User: The target is a DUF3168 domain-containing protein from Corynebacterium.

Target sequence: MIVPPSAQLVAVQALSQALSPVLVSTKIPTQNRPAEHIVVSRIGSSSPEFGTSMPRFLIEVYGATELATERLAEKVQQVWLELRTHGVNFTTSDFNLQPFEAPDTSHVRYQFTGGLQIIL

Starting nanobody, numbered sequentially along its chain: QVQLQESGGGLVQPGGSLTLSCAASGYTSIGIQMGWFRQAPGKENEGVAAINVGNGIATYADSVKGRFTISRDNAKDTVYLRMNSLKPEDTAIYYCASLVFSRGTPDVTDYWGQGTQVTVSS

Folding the sequences together gives this model.
């Protein structure tokens, strides 16, 4: 039996390839945290009972300065929308690319949400 | 558990060359990417170069393009960083990192070596 790839693996592999050497992971690094890095976390999916599965992700973009992080986040969103890799039919994104302030200001954060349709 | 061991650091004059290596062991998971990061004194950790485990495509930070080359020896699970035309601003602790997917979890986990010092000075 062939096990289909994890939706998170598909998302991380595609973004990593496009954005390397910026680190792309599914959790904030607990050691050696880079000034710039991306966290991809799954936040849900469409019911398969009503169509194809579309996992949804929160894409968090971290950086050292507001301007650099905003530019990186715009690049990440564009890369996301242009993903054309094995196992990906298409992607969606909201247009809500906005900064999020955190109590700890060691990093600036921008984020968006997006869907990624995988081939089952 | 994935373990990473860096070697090849040292002191070099500006314009000189070094090759770093990173041996990986303990893979019970799918490696996605291996790469090099560096942390200069008083600065944040930054990505330098990475290589995709599956397709071998290498990428570089703008500050090192044309001077650094990353390569991988799949038979030994070893990644190399050849650094040419070294500058004082390349002085840093260089860390090897591996991005790994474990079957049975949704997580993609970063593993790091202990680092190797590269010092570029007259």
């Amino acid at each position: 039996m062939i096990v289909p790839p994890s939706a998170q693996l598909v998302a991380v592999q595609a973004l990593s390839q496009a954005l390397s050497p910026v680190l792309v992971s599914t959790k904030i690094p607990t050691q050696n945290r880079p000034a710039e890095h991306i966290v991809v976390s799954r936040i849900g999916s469409s019911s398969p009972e009503f169509g194809t599965s579309m996992p949804r992700f929160l894409i968090e973009v971290y950086g050292a300065t507001e301007l650099a992080t905003e530019r990186l986040a715009e690049k990440v969103q564009q890369v996301w929308l242009e993903l054309r890799t094995h196992g990906v039919n298409f992607t969606t994104s909201d247009f809500n690319l906005q900064p999020f302030e955190a109590p700890d200001t060691s990093h600036v954060r921008y984020q968006f949400t997006g869907g990624l349709q995988i081939i089952l | 558990q994935v373990q990473l061991q860096e070697s090849g650091g040292g002191l070099v004059q500006p314009g000189g060359s070094l090759t770093l290596s990173c041996a990986a062991s303990g893979y019970t998971s799918i490696g996605i990417q291996m790469g090099w990061f560096r942390q200069a004194p008083g600065k944040e950790n930054e990505g330098v170069a990475a290589i995709n485990v599956g397709n071998g495509i290498a990428t570089y930070a703008d500050s090192v393009k044309g001077r650094f080359t990353i390569s991988r020896d799949n038979a030994k699970d070893t990644v190399y960083l050849r650094m040419n035309s070294l500058k004082p601003e390349d002085t840093a602790i260089y860390y090897c990192a591996s991005l790994v997917f474990s079957r049975g979890t949704p997580d993609v986990t970063d593993y790091w070596g202990q680092g190797t010092q590269v010092t570029v000075s007259s």

All structures and outcomes here come from computation rather than measurement.

In round 1, should I prioritize L99W with D107L when choosing binders to make?

Expert: No, predicted binding falls sharply, so the starting design remains the incumbent. In its CDR3 loop, L99 rests against target V24, and D107 forms a salt bridge with target K27. The variant has no reliable bound structure. Tryptophan may be too bulky, and leucine cannot pair with a positive charge, but the two effects cannot be separated.

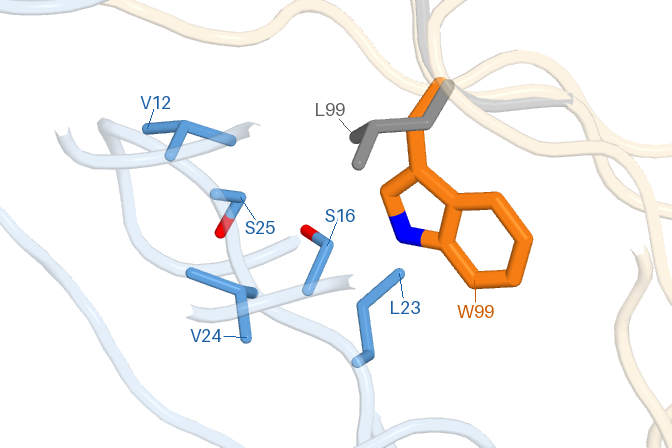
L99W overlaid on the earlier pose, with the old side chain gray, the new one orange, and target V12, S16, L23, V24 and S25 blue. These views use one predicted model apiece and draw its polar contacts as dashes; the text goes by what most predictions agree on, which may be fewer bonds.

User: With L99G and F101L, does the binder become less sticky?

Expert: Yes, it is predicted to be far less sticky, and neither replacement is kept. These CDR3 residues originally meet target V24 through L99 and target S6 and L9 through F101. The variant cannot be placed with confidence. Glycine removes a side chain and frees the backbone, which might unsettle the loop, although F101 shrinks too.

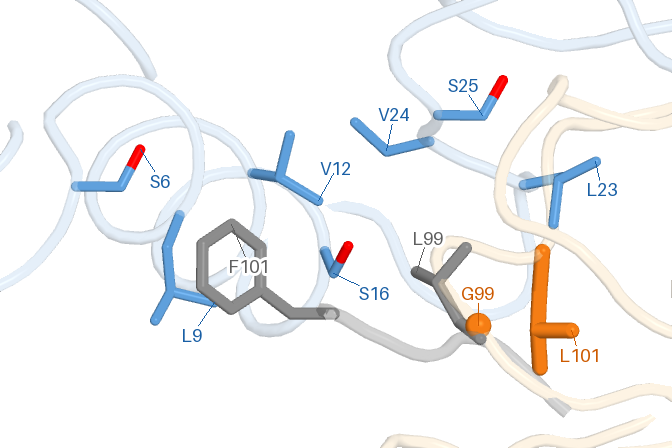
L99G and F101L overlaid on the earlier pose, near target S6, L9, V12 and V24.

User: Is the binder improved by F101L alone?

Expert: It appears not; predicted binding is about the same, so F101 stays. Leucine loses the contact with target S6 but preserves the hydrophobic one with L9. This suggests that the previous collapse comes from L99G, alone or in combination.

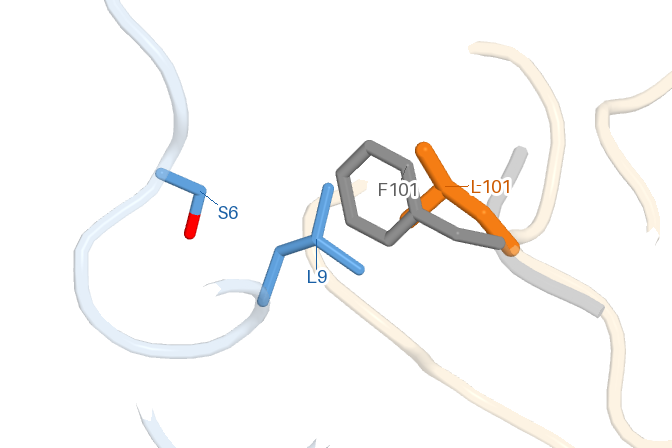
F101L beside target S6 and L9.

User: Compared with the incumbent, does A50S with D107S bind better?

Expert: No, predicted binding declines, and the pair is dropped. In CDR2, S50 retains alanine's contact with target P21 and adds a hydrogen bond to target S20. In CDR3, S107 gives up the salt bridge to target K27 and only grazes T26. Either replacement could be responsible; an added hydrogen bond need not help, since its partners must first shed water.

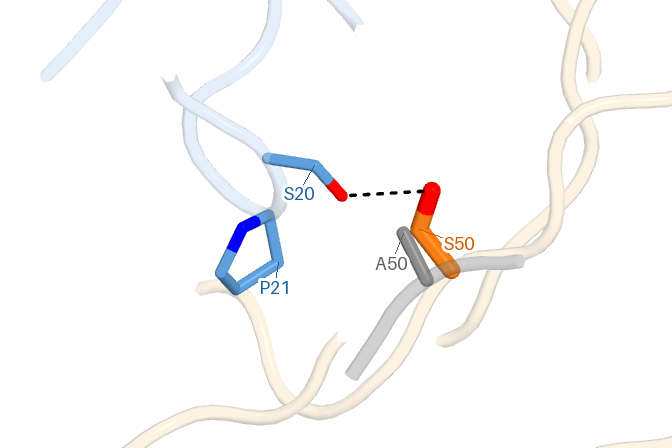
A50S beside target S20 and P21.

User: Should I prioritize A50L with T109L in round 5?

Expert: Yes, predicted binding rises, and this becomes the incumbent. L50 lies against target P21, as alanine does. In CDR3, T109 has no lasting contact, whereas L109 leans on target K27. Lysine's long hydrocarbon stem can suit a nonpolar neighbor, which may explain the gain, but neither replacement is tested alone.

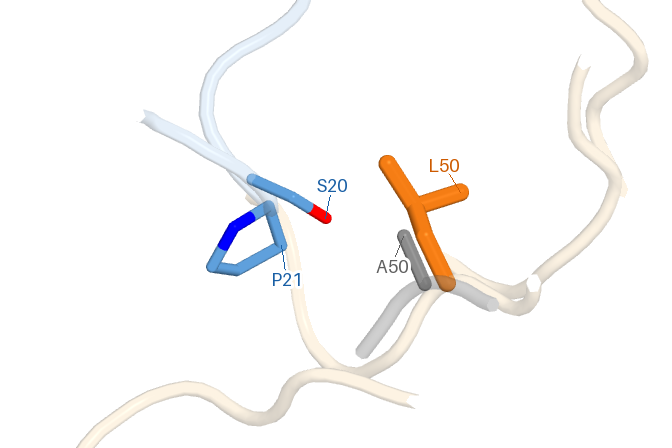
A50L beside target S20 and P21.

User: Do N55L and L99F make the binder less sticky?

Expert: Yes, much less sticky in the prediction, so the incumbent stands. Beforehand, N55 in CDR2 just brushes target Q17, and L99 contacts target V24; afterward, no dependable pose emerges. Tryptophan, glycine and phenylalanine at 99 all accompany large losses, suggesting a need for leucine's size and shape, though each comes with another replacement.

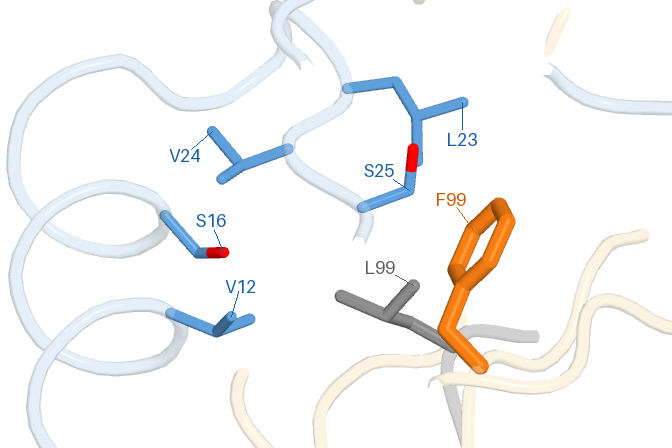
L99F near target V12, S16, L23, V24 and S25.

User: Is the binder improved by L50I with L109S?

Expert: It appears not; predicted binding worsens greatly, and both leucines stay. They contact target P21 and K27, respectively, while the variant's placement is uncertain. Isoleucine branches closer to the backbone and may fit poorly at 50, and serine offers little nonpolar surface at 109. Either or both could matter.

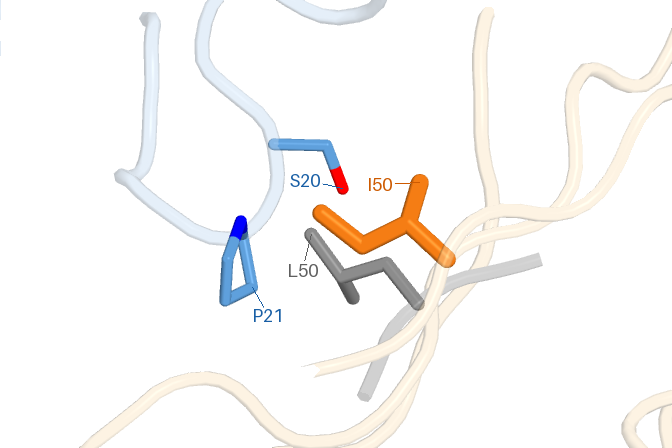
L50I near target S20 and P21.

User: Against the incumbent, does the D110P version have improved binding?

Expert: Yes, modelled binding improves, and D110P is carried forward. Both aspartate and proline at this CDR3 position sit against target L23 and P29. Proline plausibly suits those nonpolar neighbors better and may stiffen the loop. Elsewhere, binder Q33 gains a hydrogen bond to target S20, and binder D107 settles against target K27. Binder N45 loses its contact with target P34, and binder N52 its hydrogen bond to target Q17.

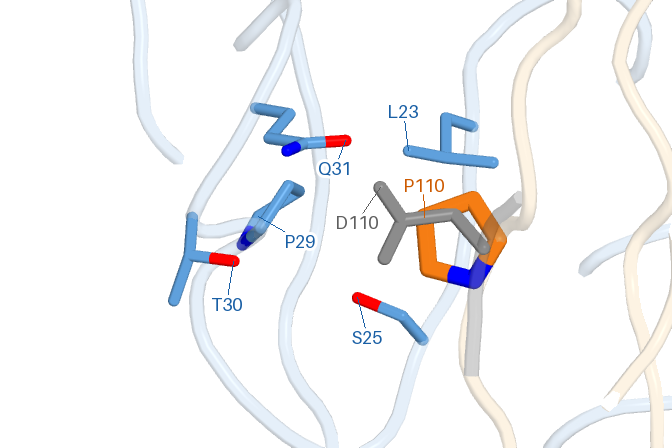
D110P among target L23, S25, P29, T30 and Q31.

User: Do T59Y and L109M deserve priority in round 9?

Expert: There is no particular reason; predicted binding is essentially unchanged, and neither is adopted. In CDR2, Y59 still touches target S20 and reaches Q17, but loses threonine's hydrogen bond to S20. M109 preserves leucine's contact with target K27, while binder I32 loses target Q13. The gains and losses may cancel.

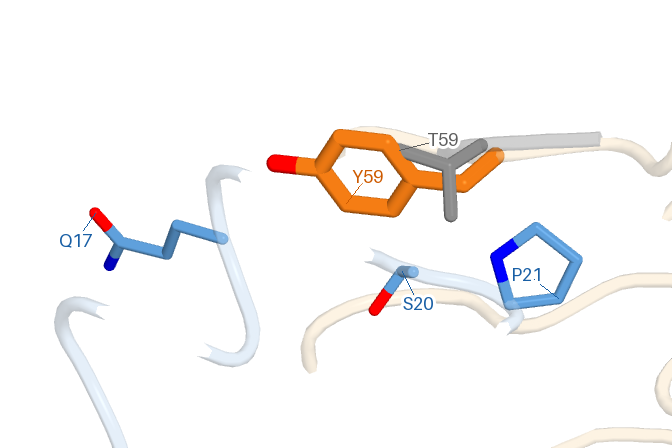
T59Y beside target Q17, S20 and P21.

User: With G54R, does the binder become less sticky?

Expert: No, it is predicted to be about equally sticky, and G54 stays. Neither residue at this CDR2 position makes sustained contact with the target, so the added charge apparently finds no partner.

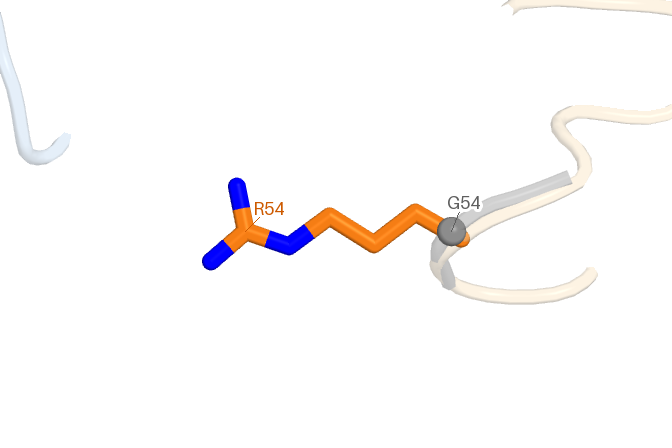
G54R, with no target residue close enough to be drawn.

User: Is the binder improved by I32L with T59M?

Expert: It appears not; the prediction hardly moves, and the incumbent stands. In CDR1, L32 meets target L9 and Q13 just as isoleucine does. M59 remains against target S20 but loses the hydrogen bond, and binder L50 now touches S20 too. As with tyrosine at 59, that bond seems dispensable when other contacts are available.

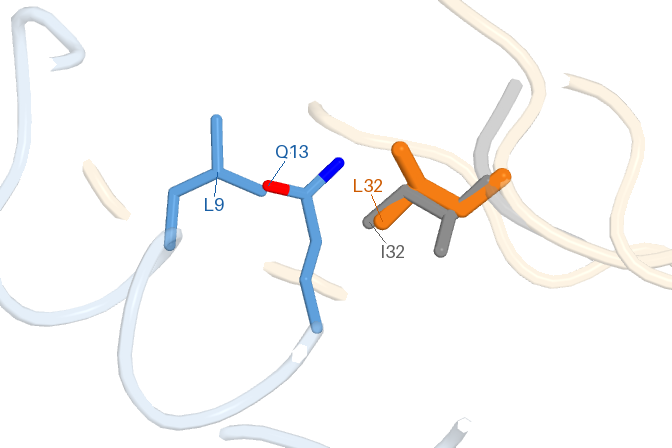
I32L beside target L9 and Q13.

User: Does the D107Q version bind better than the incumbent?

Expert: No, computed binding is on a par, so D107 remains. Glutamine loses the salt bridge but still lies along target K27. The negative charge therefore seems unnecessary in this design, which cautions against blaming the losses in rounds 1 and 4 on the salt bridge alone.

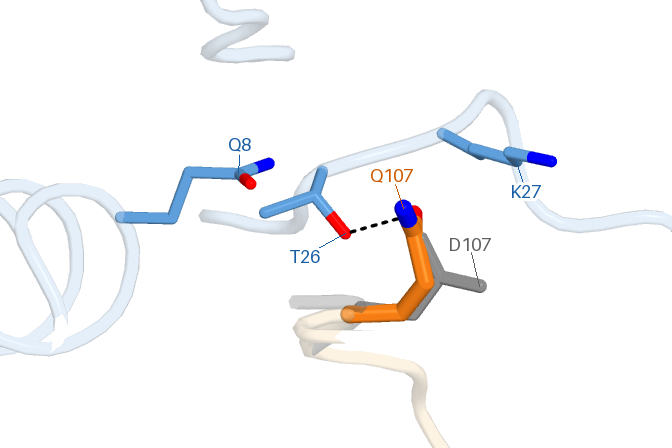
D107Q near target Q8, T26 and K27.

User: Should I prioritize Q33N with V53A in round 13?

Expert: Not particularly; expected binding is about the same, and neither is kept. In CDR1, the shorter N33 loses glutamine's hydrogen bond to target S20 and only skims S16. Position 53 in CDR2 has no consistent contact either way. Binder F101 also parts from target S6, so neither lost interaction looks essential.

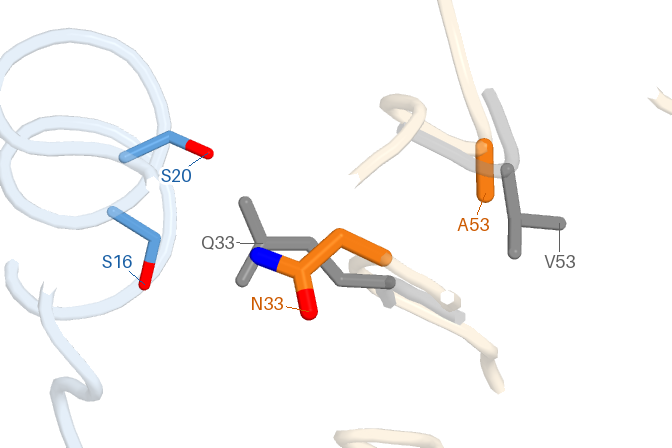
Q33N and V53A, shown with target S16 and S20.

User: With L50A and P106E, does the binder become less sticky?

Expert: No, it is predicted to be stickier and becomes the incumbent. Position 50 returns to alanine and still touches target P21. In CDR3, E106 keeps the hydrogen bond that proline's backbone makes to target Q8, while neighboring binder D107 gains one to target T26. Removing proline may let the loop settle more favorably, but the credit cannot be divided between the replacements.

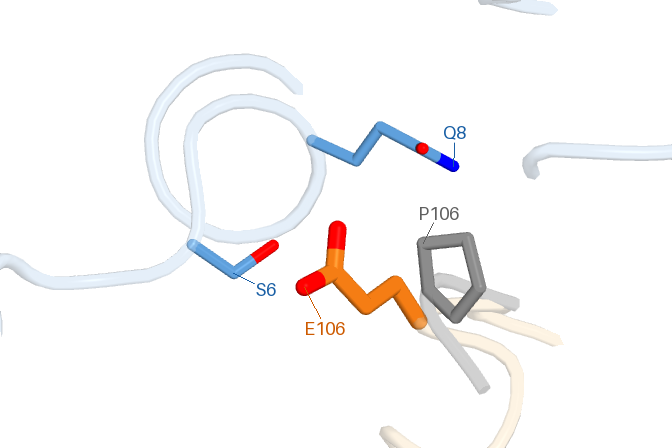
P106E beside target S6 and Q8.

User: Is this new incumbent improved by G54R?

Expert: It appears not; predicted binding again holds level, and glycine stays. Glycine has no stable contact, and arginine only brushes target H86, apparently too lightly to matter.

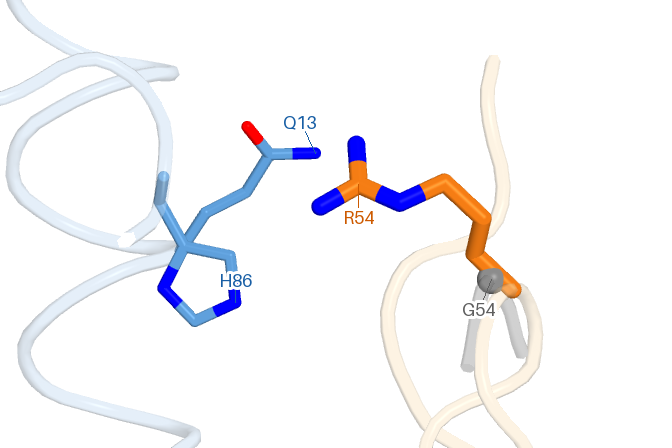
G54R, shown with target Q13 and H86.

User: Compared with the incumbent, does G54R with V108A bind better?

Expert: No, modelled binding is comparable, so the pair is left out. Position 54 finds no regular partner with either residue. In CDR3, V108 nestles against target L9, V12 and T26; alanine keeps the packing with V12 only, but the backbone hydrogen bonds to T26 survive. Binder Q33 gains a hydrogen bond to the backbone of target S16, and binder F101 reaches target Q8, possibly compensating.

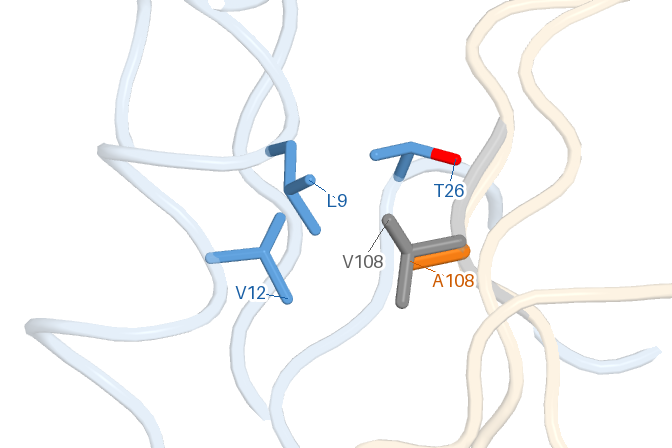
V108A beside target L9, V12 and T26.

User: Should I prioritize I30L with V108A in round 17?

Expert: There is no clear reason to; predicted binding is about unchanged, and the incumbent stands. A108 again gives up packing with target L9 and T26 while keeping its backbone bonds, and binder Q33 and F101 make the same gains. In CDR1, L30 reaches target L9, where I30 has no persistent contact, but binder L109 loses target K27. The contacts seem to be redistributed without net benefit.

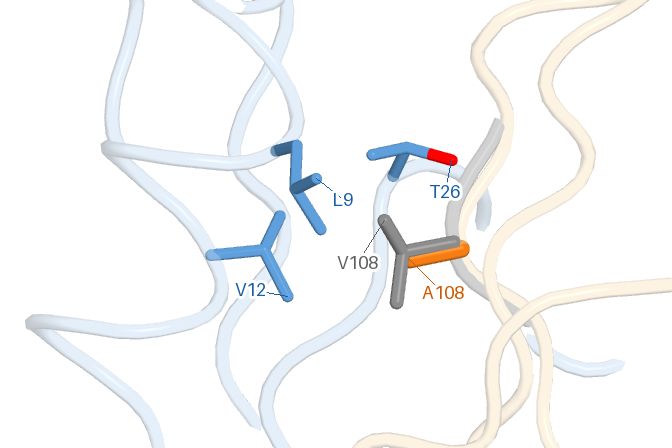
V108A near target L9, V12 and T26.

User: Do I32V and R103Y make the binder less sticky?

Expert: No, it is expected to be about as sticky, and neither is adopted. The smaller V32 keeps target Q13 but loses L9, apparently at little cost. Position 103 in CDR3 does not steadily engage the target as either arginine or tyrosine.

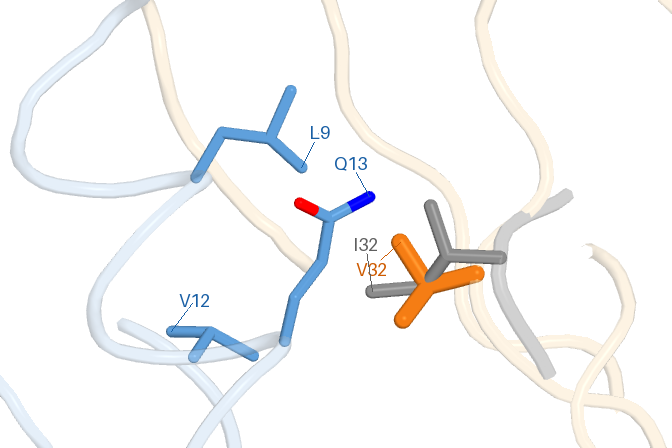
I32V beside target L9, V12 and Q13.

User: Which design is best overall, and what does this target want from a binder?

Expert: The best is the incumbent from round 14, carrying P106E, T109L and D110P, with position 50 back to alanine. It is predicted to bind far better than the starting design, and its modelled interface is confident.

Final sequence: QVQLQESGGGLVQPGGSLTLSCAASGYTSIGIQMGWFRQAPGKENEGVAAINVGNGIATYADSVKGRFTISRDNAKDTVYLRMNSLKPEDTAIYYCASLVFSRGTEDVLPYWGQGTQVTVSS

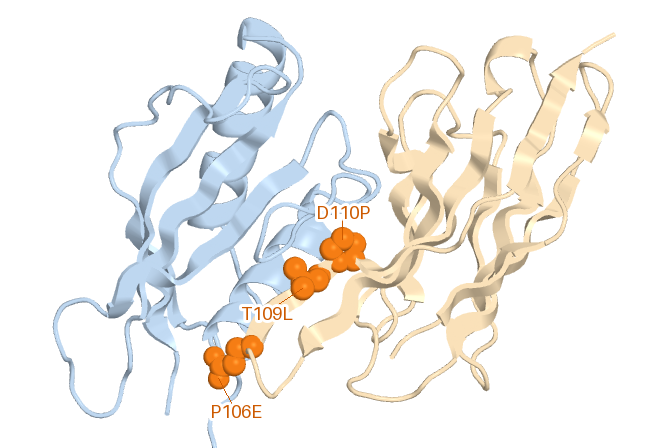
The whole final complex, with the target pale blue, the binder pale orange, and side chains that differ from the start as orange spheres.

The predictions favor a CDR3 that combines nonpolar packing with backbone hydrogen bonds. The clearest preference is proline at 110, against target L23 and P29. Leucine at 109, beside target K27, and glutamate at 106 each belong to a favorable pair, so their individual value is less certain. The binder's backbone at 106 and 108 bonds to target Q8 and T26, respectively. Valine or alanine serves at 108, aspartate or glutamine at 107, and phenylalanine or leucine at 101, against target L9.

Outside that loop, aliphatic side chains at 32 meet target Q13, alanine at 50 suffices against target P21, and binder Q33 and T59 make apparently replaceable hydrogen bonds to target S20. Framework residues F37, E44, N45, Y95 and W112 cover target L23, Q31, N32, P34 and A35, though no round tests them.

The predictions also favor keeping L99, even though its contact with target V24 is absent from the final interface; it may support the loop's shape. They argue against aromatic residues or glycine there, and against L50I with L109S or A50S with D107S, with the caution that all these losses come from paired replacements. Changes at 53, 54 and 103, which scarcely engage the target, bring no predicted gain.